Scientist: The starting design is a nanobody against a bacterial 4a-hydroxytetrahydrobiopterin dehydratase.

Target: MKLTTEQIDQHLATLANGWKLNGHGHLYKEFTFDNFLDPLAFANKVAPIAEEMQHHPDLTISWGKFSVEIWTHDQNGITEKDFKLANQIEAI

Nanobody: EVQLVESGGGLVQAGGSLRLFCAASGFTVSDYAMAWLRQAPGKRREWVALIYIGGSTLYADSVKDRFTISRDNAKNTVSLQMNSLKPEDTAIYFCARYSKNKRRLWGQGTQVTVSS

The predicted pose of the binder on its target:
Amino acid sequence: MKLTTEQIDQHLATLANGWKLNGHGHLYKEFTFDNFLDPLAFANKVAPIAEEMQHHPDLTISWGKFSVEIWTHDQNGITEKDFKLANQIEAI
Amino acid sequence: EVQLVESGGGLVQAGGSLRLFCAASGFTVSDYAMAWLRQAPGKRREWVALIYIGGSTLYADSVKDRFTISRDNAKNTVSLQMNSLKPEDTAIYFCARYSKNKRRLWGQGTQVTVSS
């Protein structure tokens, strides 16, 4: 079920630092590193979580950065599942 | 000095119940989002449940409707009621404080073992 703006704000206010909605209204965070291999290794830890949940984010890997973009495609918005994935990523 | 100490773990038969407690010192639990996580041997750490500052909760799909996270502000504790336990719930359970400053605070964990 698609979350309202108020519900999204409540979830965001207490989520770990760095989570926000990007310009597309999708849940987003960048993680920084000091090399290329560590962000790639981090992405490989995220992938099996996303597959298990059957909820697949957009992942971007570049030197020193891993970024993740999460939204619910068939709702064209943000649902609780997006925040569940974010919390699983923060557990890594 | 800020600290989280988990307790209440133990051995329980499948189908049973167990209640975990997390005692916080050095800060007020109601000022933070608080979470339970777990890690089974050879597996990655996974998030289990979250209680937000305002009291709303969120659960991993694997434990939804079986586990309940709650907060006792008078005792400055967070608890996890675990019902209908399965062998797959066997893990070390950790309490965590989420923070805007990126540093998470973790406890030492408490072992939960569910026998078949």

Numbering runs sequentially along each chain, without an antibody scheme. How does the binder sit?

Colleague: Mostly against helices. Its A33, Y52 and I53 meet the target's T14, with Y52 also hydrogen-bonding to H11. Its W47 and L58 cover the helix carrying target K84. Binder R44, D61 and R104 form salt bridges with target E52, K84 and E90, respectively. These structures are modeled, and every binding effect is a prediction drawn from them.

Scientist: The start is our template, the best design so far. What does A33I/L58V/Y59D do?

Colleague: Predicted binding is sharply reduced, and no reliable pose emerges. In the template, CDR2's L58 lies against target E80, F83 and K84. Valine may be too short to fill that space, though the other mutations could contribute.

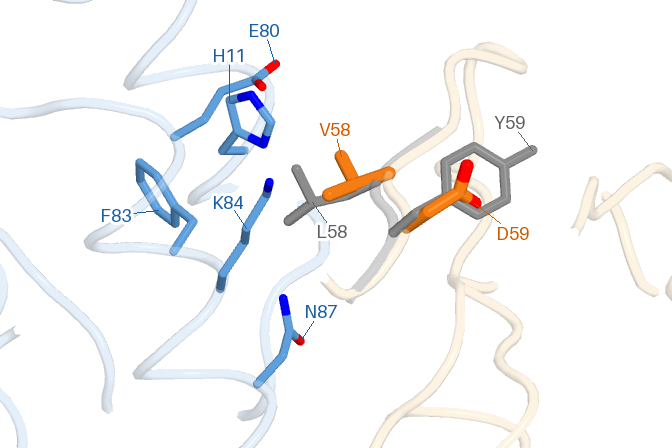
L58V and Y59D overlaid on the template pose near target F83 and K84, with old side chains gray, new ones orange and target residues blue. Dashes in these pictures mark polar contacts in a single prediction; the text follows the consensus of the predictions, so the two can differ.

Scientist: And L58N/S99V/N101Q?

Colleague: Again predicted binding is greatly reduced, with no dependable pose. S99 and N101 in CDR3 only graze the target's N17 loop, so I suspect the polar asparagine replacing L58's hydrophobic contact.

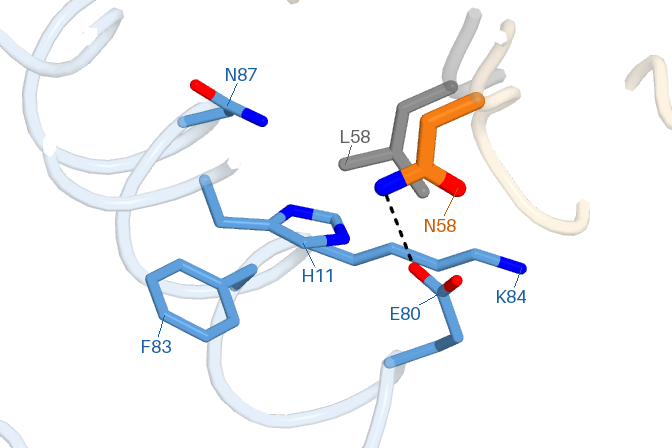
L58N beside target E80, F83 and K84.

Scientist: What about L50A/Y52N?

Colleague: Predicted binding is reduced, and the placement is uncertain. Both mutations shrink CDR2 side chains. L50 only brushes target N87, but Y52 reaches H11 and T14, which asparagine may be too short to do.

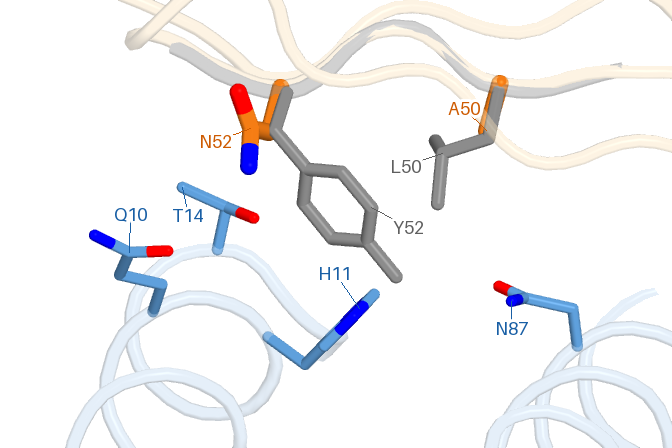
Y52N and L50A overlaid on the template pose near target H11, T14 and N87.

Scientist: Next comes Y32P/G54S/R104S.

Colleague: Predicted binding is improved, making this the template. S104 gives up arginine's salt bridge but hydrogen-bonds to both the side chain and backbone of target E90. P32 makes no lasting contact, and S54 skims target Q10 and A13. The pose shifts: binder Y98 now lies against target N17 and E90 and hydrogen-bonds to N87, while binder K64 leaves the like-charged target K84. Some L58 and K100 contacts with the target go. The rearrangement may explain the gain, but no single mutation can be credited.

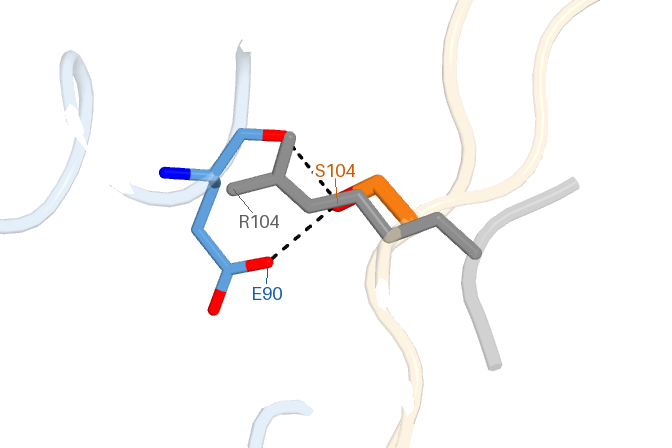
R104S at target E90, with the old binder overlaid on the new pose.

Scientist: On that template, how does Y52L/Y59W/R103E fare?

Colleague: It leaves predicted binding much reduced and the pose unresolved. Leucine cannot keep Y52's hydrogen bond to target H11. CDR3's R103 rests on target F42 and donates a hydrogen bond to the I92 backbone, which glutamate cannot replace.

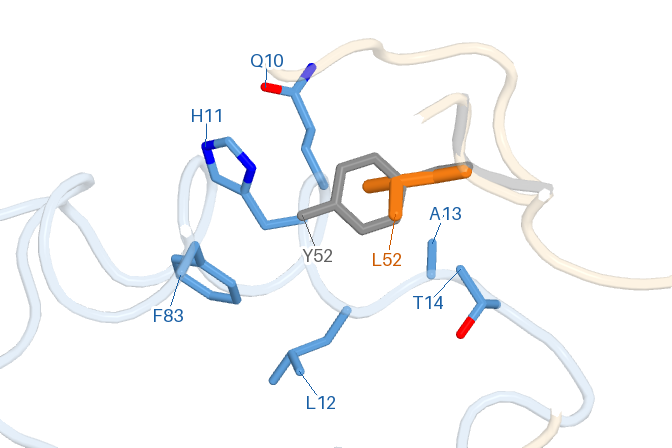
Y52L overlaid on the template pose near target H11 and T14.

Scientist: What happens with A33P/Y98F/R103K?

Colleague: Predicted binding is strongly reduced, without a credible pose. Two substitutions look conservative, yet phenylalanine lacks the hydroxyl Y98 can offer target N87, and lysine lacks arginine's flat hydrogen-bonding group. Proline could also distort CDR1.

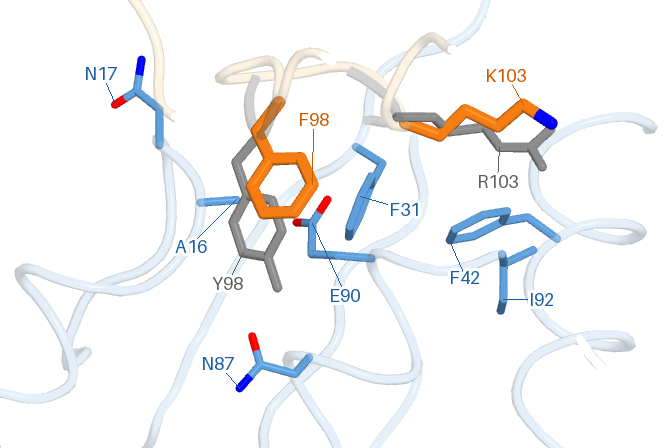
Y98F and R103K near target F42, N87 and I92.

Scientist: And D31G/Y52L/R103Y?

Colleague: Here too predicted binding is greatly reduced, and the binder finds no clear placement. Its D31 hardly meets target A16, so disturbing Y52 at target H11 and R103 at target I92 seems the likelier cause.

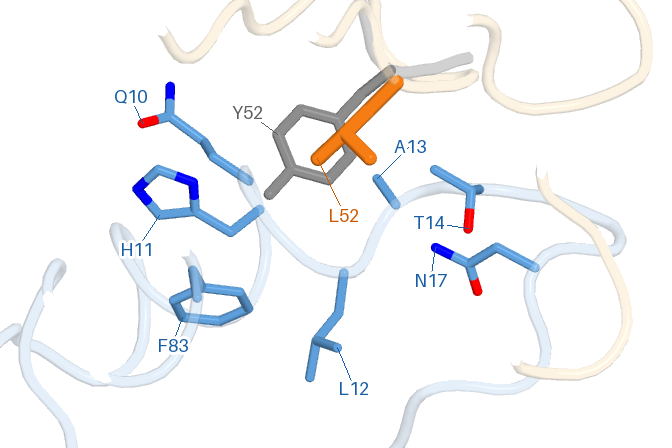
Y52L overlaid on the template pose beside target H11, T14 and F83.

Scientist: What does S99D/R103K give?

Colleague: Heavily reduced predicted binding, with no trustworthy pose. Binder S99 bonds to target K29 through its backbone, which aspartate could in principle preserve. Lysine may be a poor substitute for R103 against target F42 and I92.

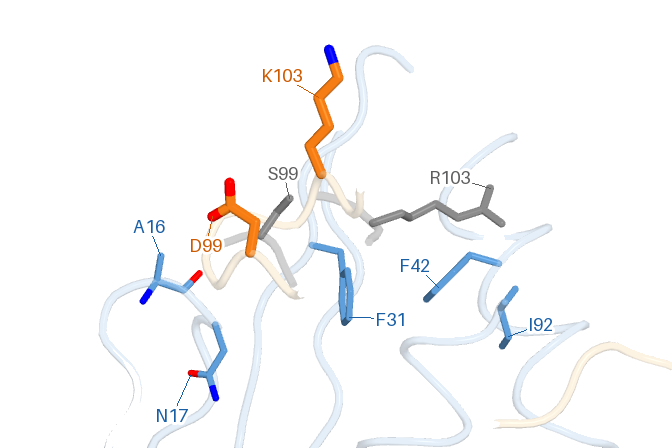
R103K and S99D overlaid on the template pose near target N17, F42 and I92.

Scientist: How about I53T/S99D/S104L?

Colleague: This round improves predicted binding and becomes the template. L104 trades serine's hydrogen bonds for packing against target E90, while binder R103 gains a salt bridge with E90 and a bond to its backbone. Binder L58 regains target E80. These gains may outweigh T53's lighter touch on target T14 and lost contacts with target K29 and T32, along with binder Y98's packing on E90. Since S99D is tolerated here, R103K looks more responsible for the previous round's loss.

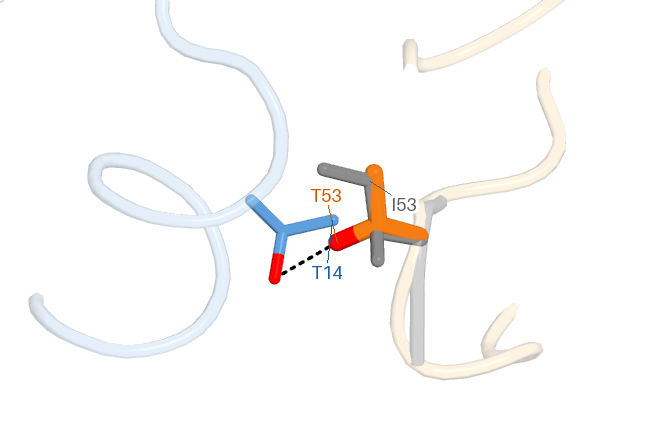
I53T at target T14, with the old binder overlaid on the new pose.

Scientist: From there, what about Y52I/S54R/L104F?

Colleague: Predicted binding is reduced substantially, and no pose is convincing. Branched isoleucine may fit target H11 and T14 poorly, and phenylalanine may crowd target E90. Binder S54 has no persistent contact to lose, though arginine adds bulk and charge.

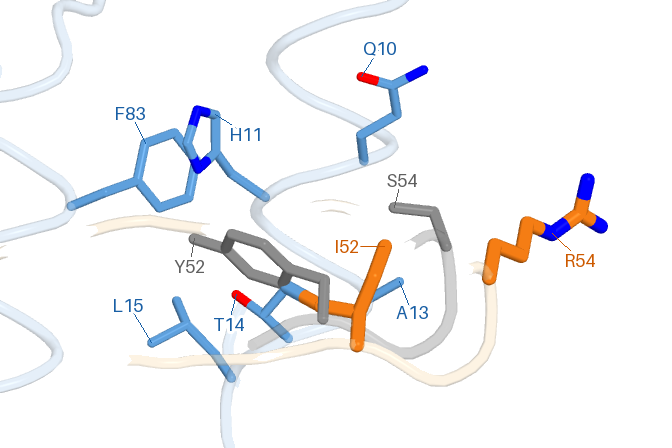
Y52I and S54R near target Q10, H11 and T14.

Scientist: And L50M/Y98N/L104K?

Colleague: The result is reduced predicted binding. N98 only grazes target T14, losing tyrosine's contact with L15 and hydrogen bond to N87. K104 bonds to the target's E90 backbone, but neighboring R103 loses its bonds to E90 and I92. M50 skims target N87 much as leucine does, so the CDR3 losses probably matter more.

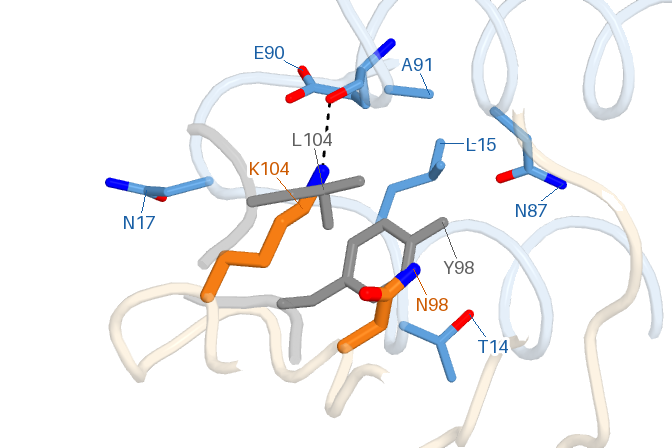
L104K and Y98N near target L15, N87 and E90.

Scientist: What comes of S54H/L58H/K100Y?

Colleague: Predicted binding is markedly reduced, and the complex cannot be placed reliably. Binder S54 and K100 make little contact in the template. A polar histidine ring may fit poorly where L58 meets target E80, F83 and K84.

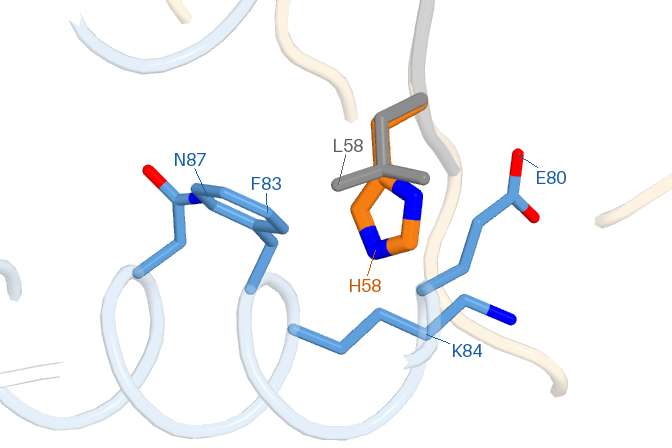
L58H overlaid on the template pose near target E80, F83 and K84.

Scientist: Then L58S/Y98L?

Colleague: That greatly reduces predicted binding, leaving no firm pose. Serine offers little surface to target F83 and K84, and leucine cannot make Y98's hydrogen bond to target N87. Either could be responsible.

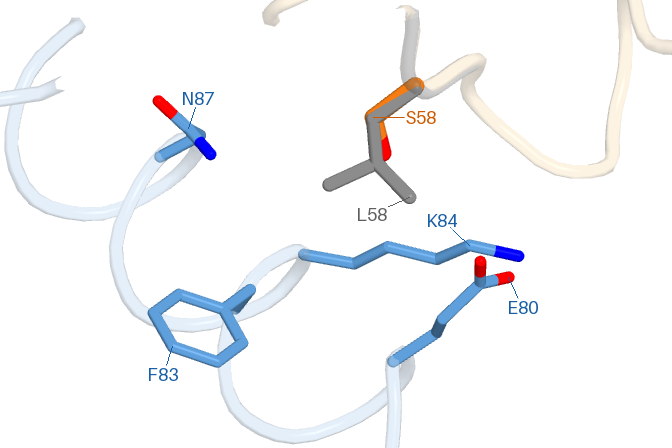
L58S overlaid on the template pose beside target F83 and K84.

Scientist: How does L50G/Y59W/R103D do?

Colleague: Predicted binding is severely reduced. D103 puts negative charge near target E90, where arginine forms a salt bridge, and loses the F42 and I92 contacts. That repulsion is a plausible cause. G50 loses its light touch on target N87, W59 still just brushes K84, and a new contact between binder Y98 and target T14 does not compensate.

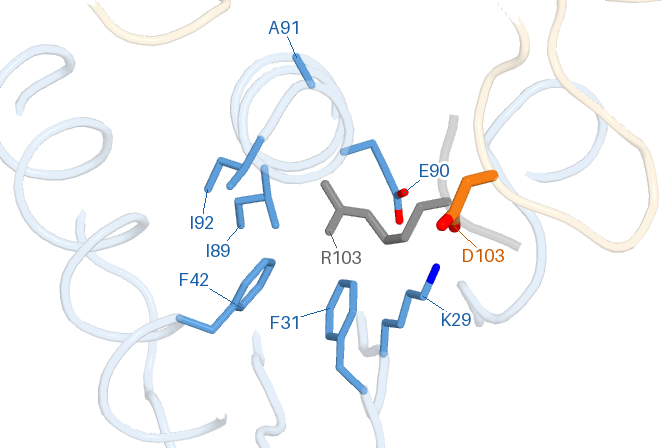
R103D among target F42, E90 and I92.

Scientist: And L50M/Y98R/R103K?

Colleague: Predicted binding is reduced despite some new contacts. R98 bonds to the target's T14 backbone and lies along L15 and A16, while binder K102 reaches the N17 loop. But the bond to target N87 disappears, K103 holds no stable contact, and binder L58 and L104 lose target F83 and E90, respectively. M50 remains peripheral. Positive charge alone seems insufficient at 103.

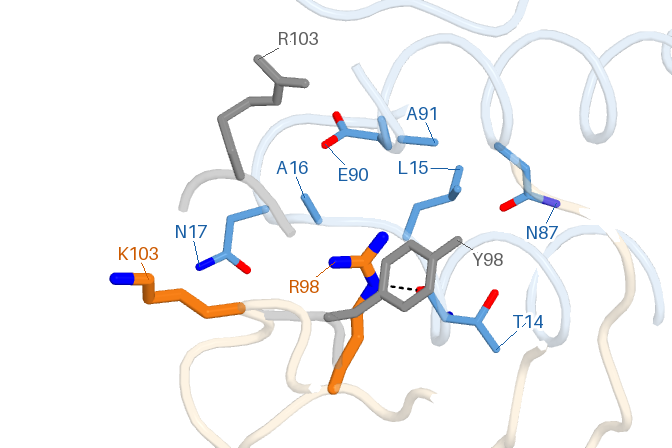
Y98R and R103K near target T14, L15 and E90.

Scientist: What about T53I/S54T/Y98S?

Colleague: The model gives sharply reduced predicted binding and an uncertain pose. Position 53 merely returns to its starting residue, and S54 lacks a regular contact. Serine at 98 is probably too short to span target L15 and N87.

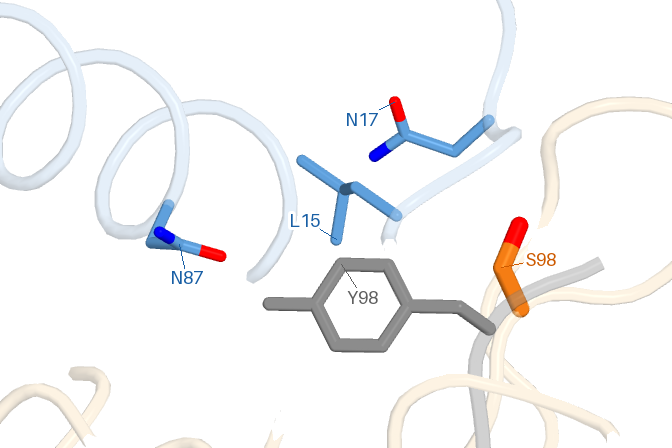
Y98S overlaid on the template pose near target L15 and N87.

Scientist: What does Y52Q/Y59Q do?

Colleague: Predicted binding is improved, so this is the new template. Where Y52 rests against target H11 and T14, Q52 hydrogen-bonds to both. Glutamine may combine reach and polarity in a way asparagine, leucine and isoleucine cannot. Q59, like tyrosine, just grazes target K84. Binder Y98 gains target T14 and binder K100 forms a backbone bond with target N17, though L58 loses target F83. The contacts point to Q52, but neither mutation appears alone.

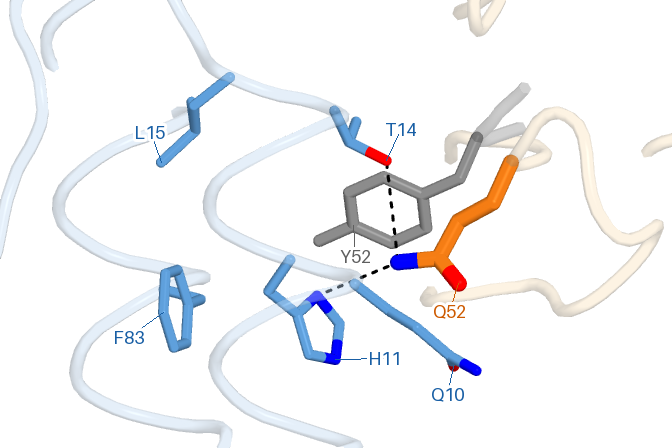
Y52Q beside target H11 and T14.

Scientist: And A33S/L58Q/N101I?

Colleague: Predicted binding is greatly reduced, with no settled pose. Binder A33 sits against target T14 and L58 against H11, E80 and K84, while N101 barely reaches N17. Making both packing residues polar may be the cost.

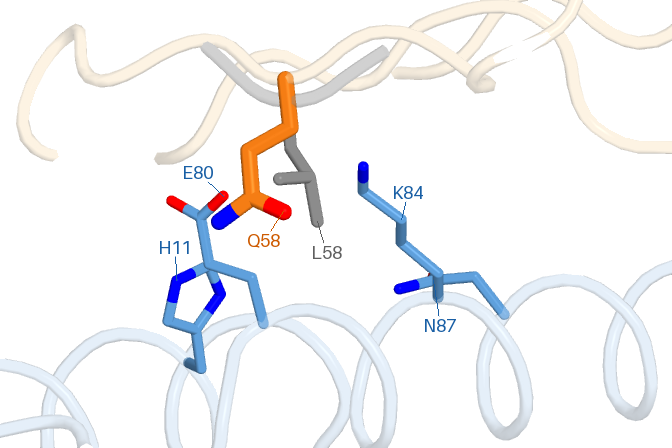
L58Q overlaid on the template pose near target H11, E80 and K84.

Scientist: Which design comes out best overall?

Colleague: The template carrying Y32P/Y52Q/I53T/G54S/Y59Q/S99D/R104L. Its predicted binding is greatly improved over the start, and its interface is modeled with confidence.

Final sequence: EVQLVESGGGLVQAGGSLRLFCAASGFTVSDPAMAWLRQAPGKRREWVALIQTSGSTLQADSVKDRFTISRDNAKNTVSLQMNSLKPEDTAIYFCARYDKNKRLLWGQGTQVTVSS

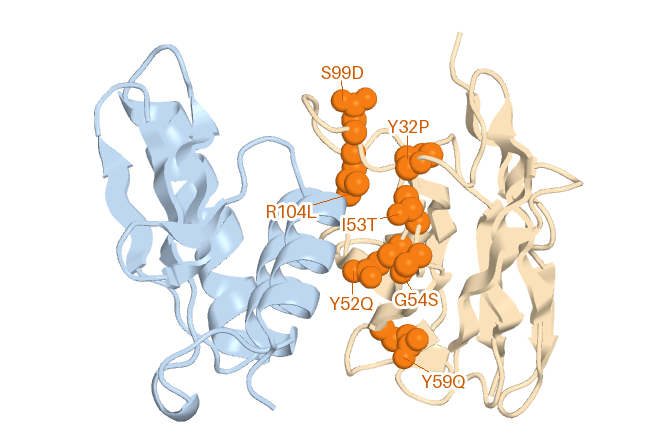
The whole final complex, with the target pale blue, the binder pale orange and side chains that differ from the start as orange spheres.

Scientist: So what does this target want from a binder?

Colleague: The predictions favor leucine at binder position 58 against the target's K84 helix, tyrosine at 98 spanning target L15 and N87, and arginine at 103 reaching the target's I92 backbone. Every variant replacing one of these fares worse, although each carries other mutations too.

They also favor glutamine at 52 to hydrogen-bond with target H11 and T14, alanine at 33 beside T14, and leucine at 104 against target E90, where serine also appears in an improved design. The framework contributes through W47 against target K84, N87 and Q88, R45 at the A91 backbone, and the R44 and D61 salt bridges to target E52 and K84, though no round tests these.

The changes to avoid, on these predictions, are shorter or polar residues at 58, aliphatic ones or asparagine at 52, and an acid or even lysine at 103. Replacing L50 also appears only in designs with reduced predicted binding, though its slight contact does not explain why.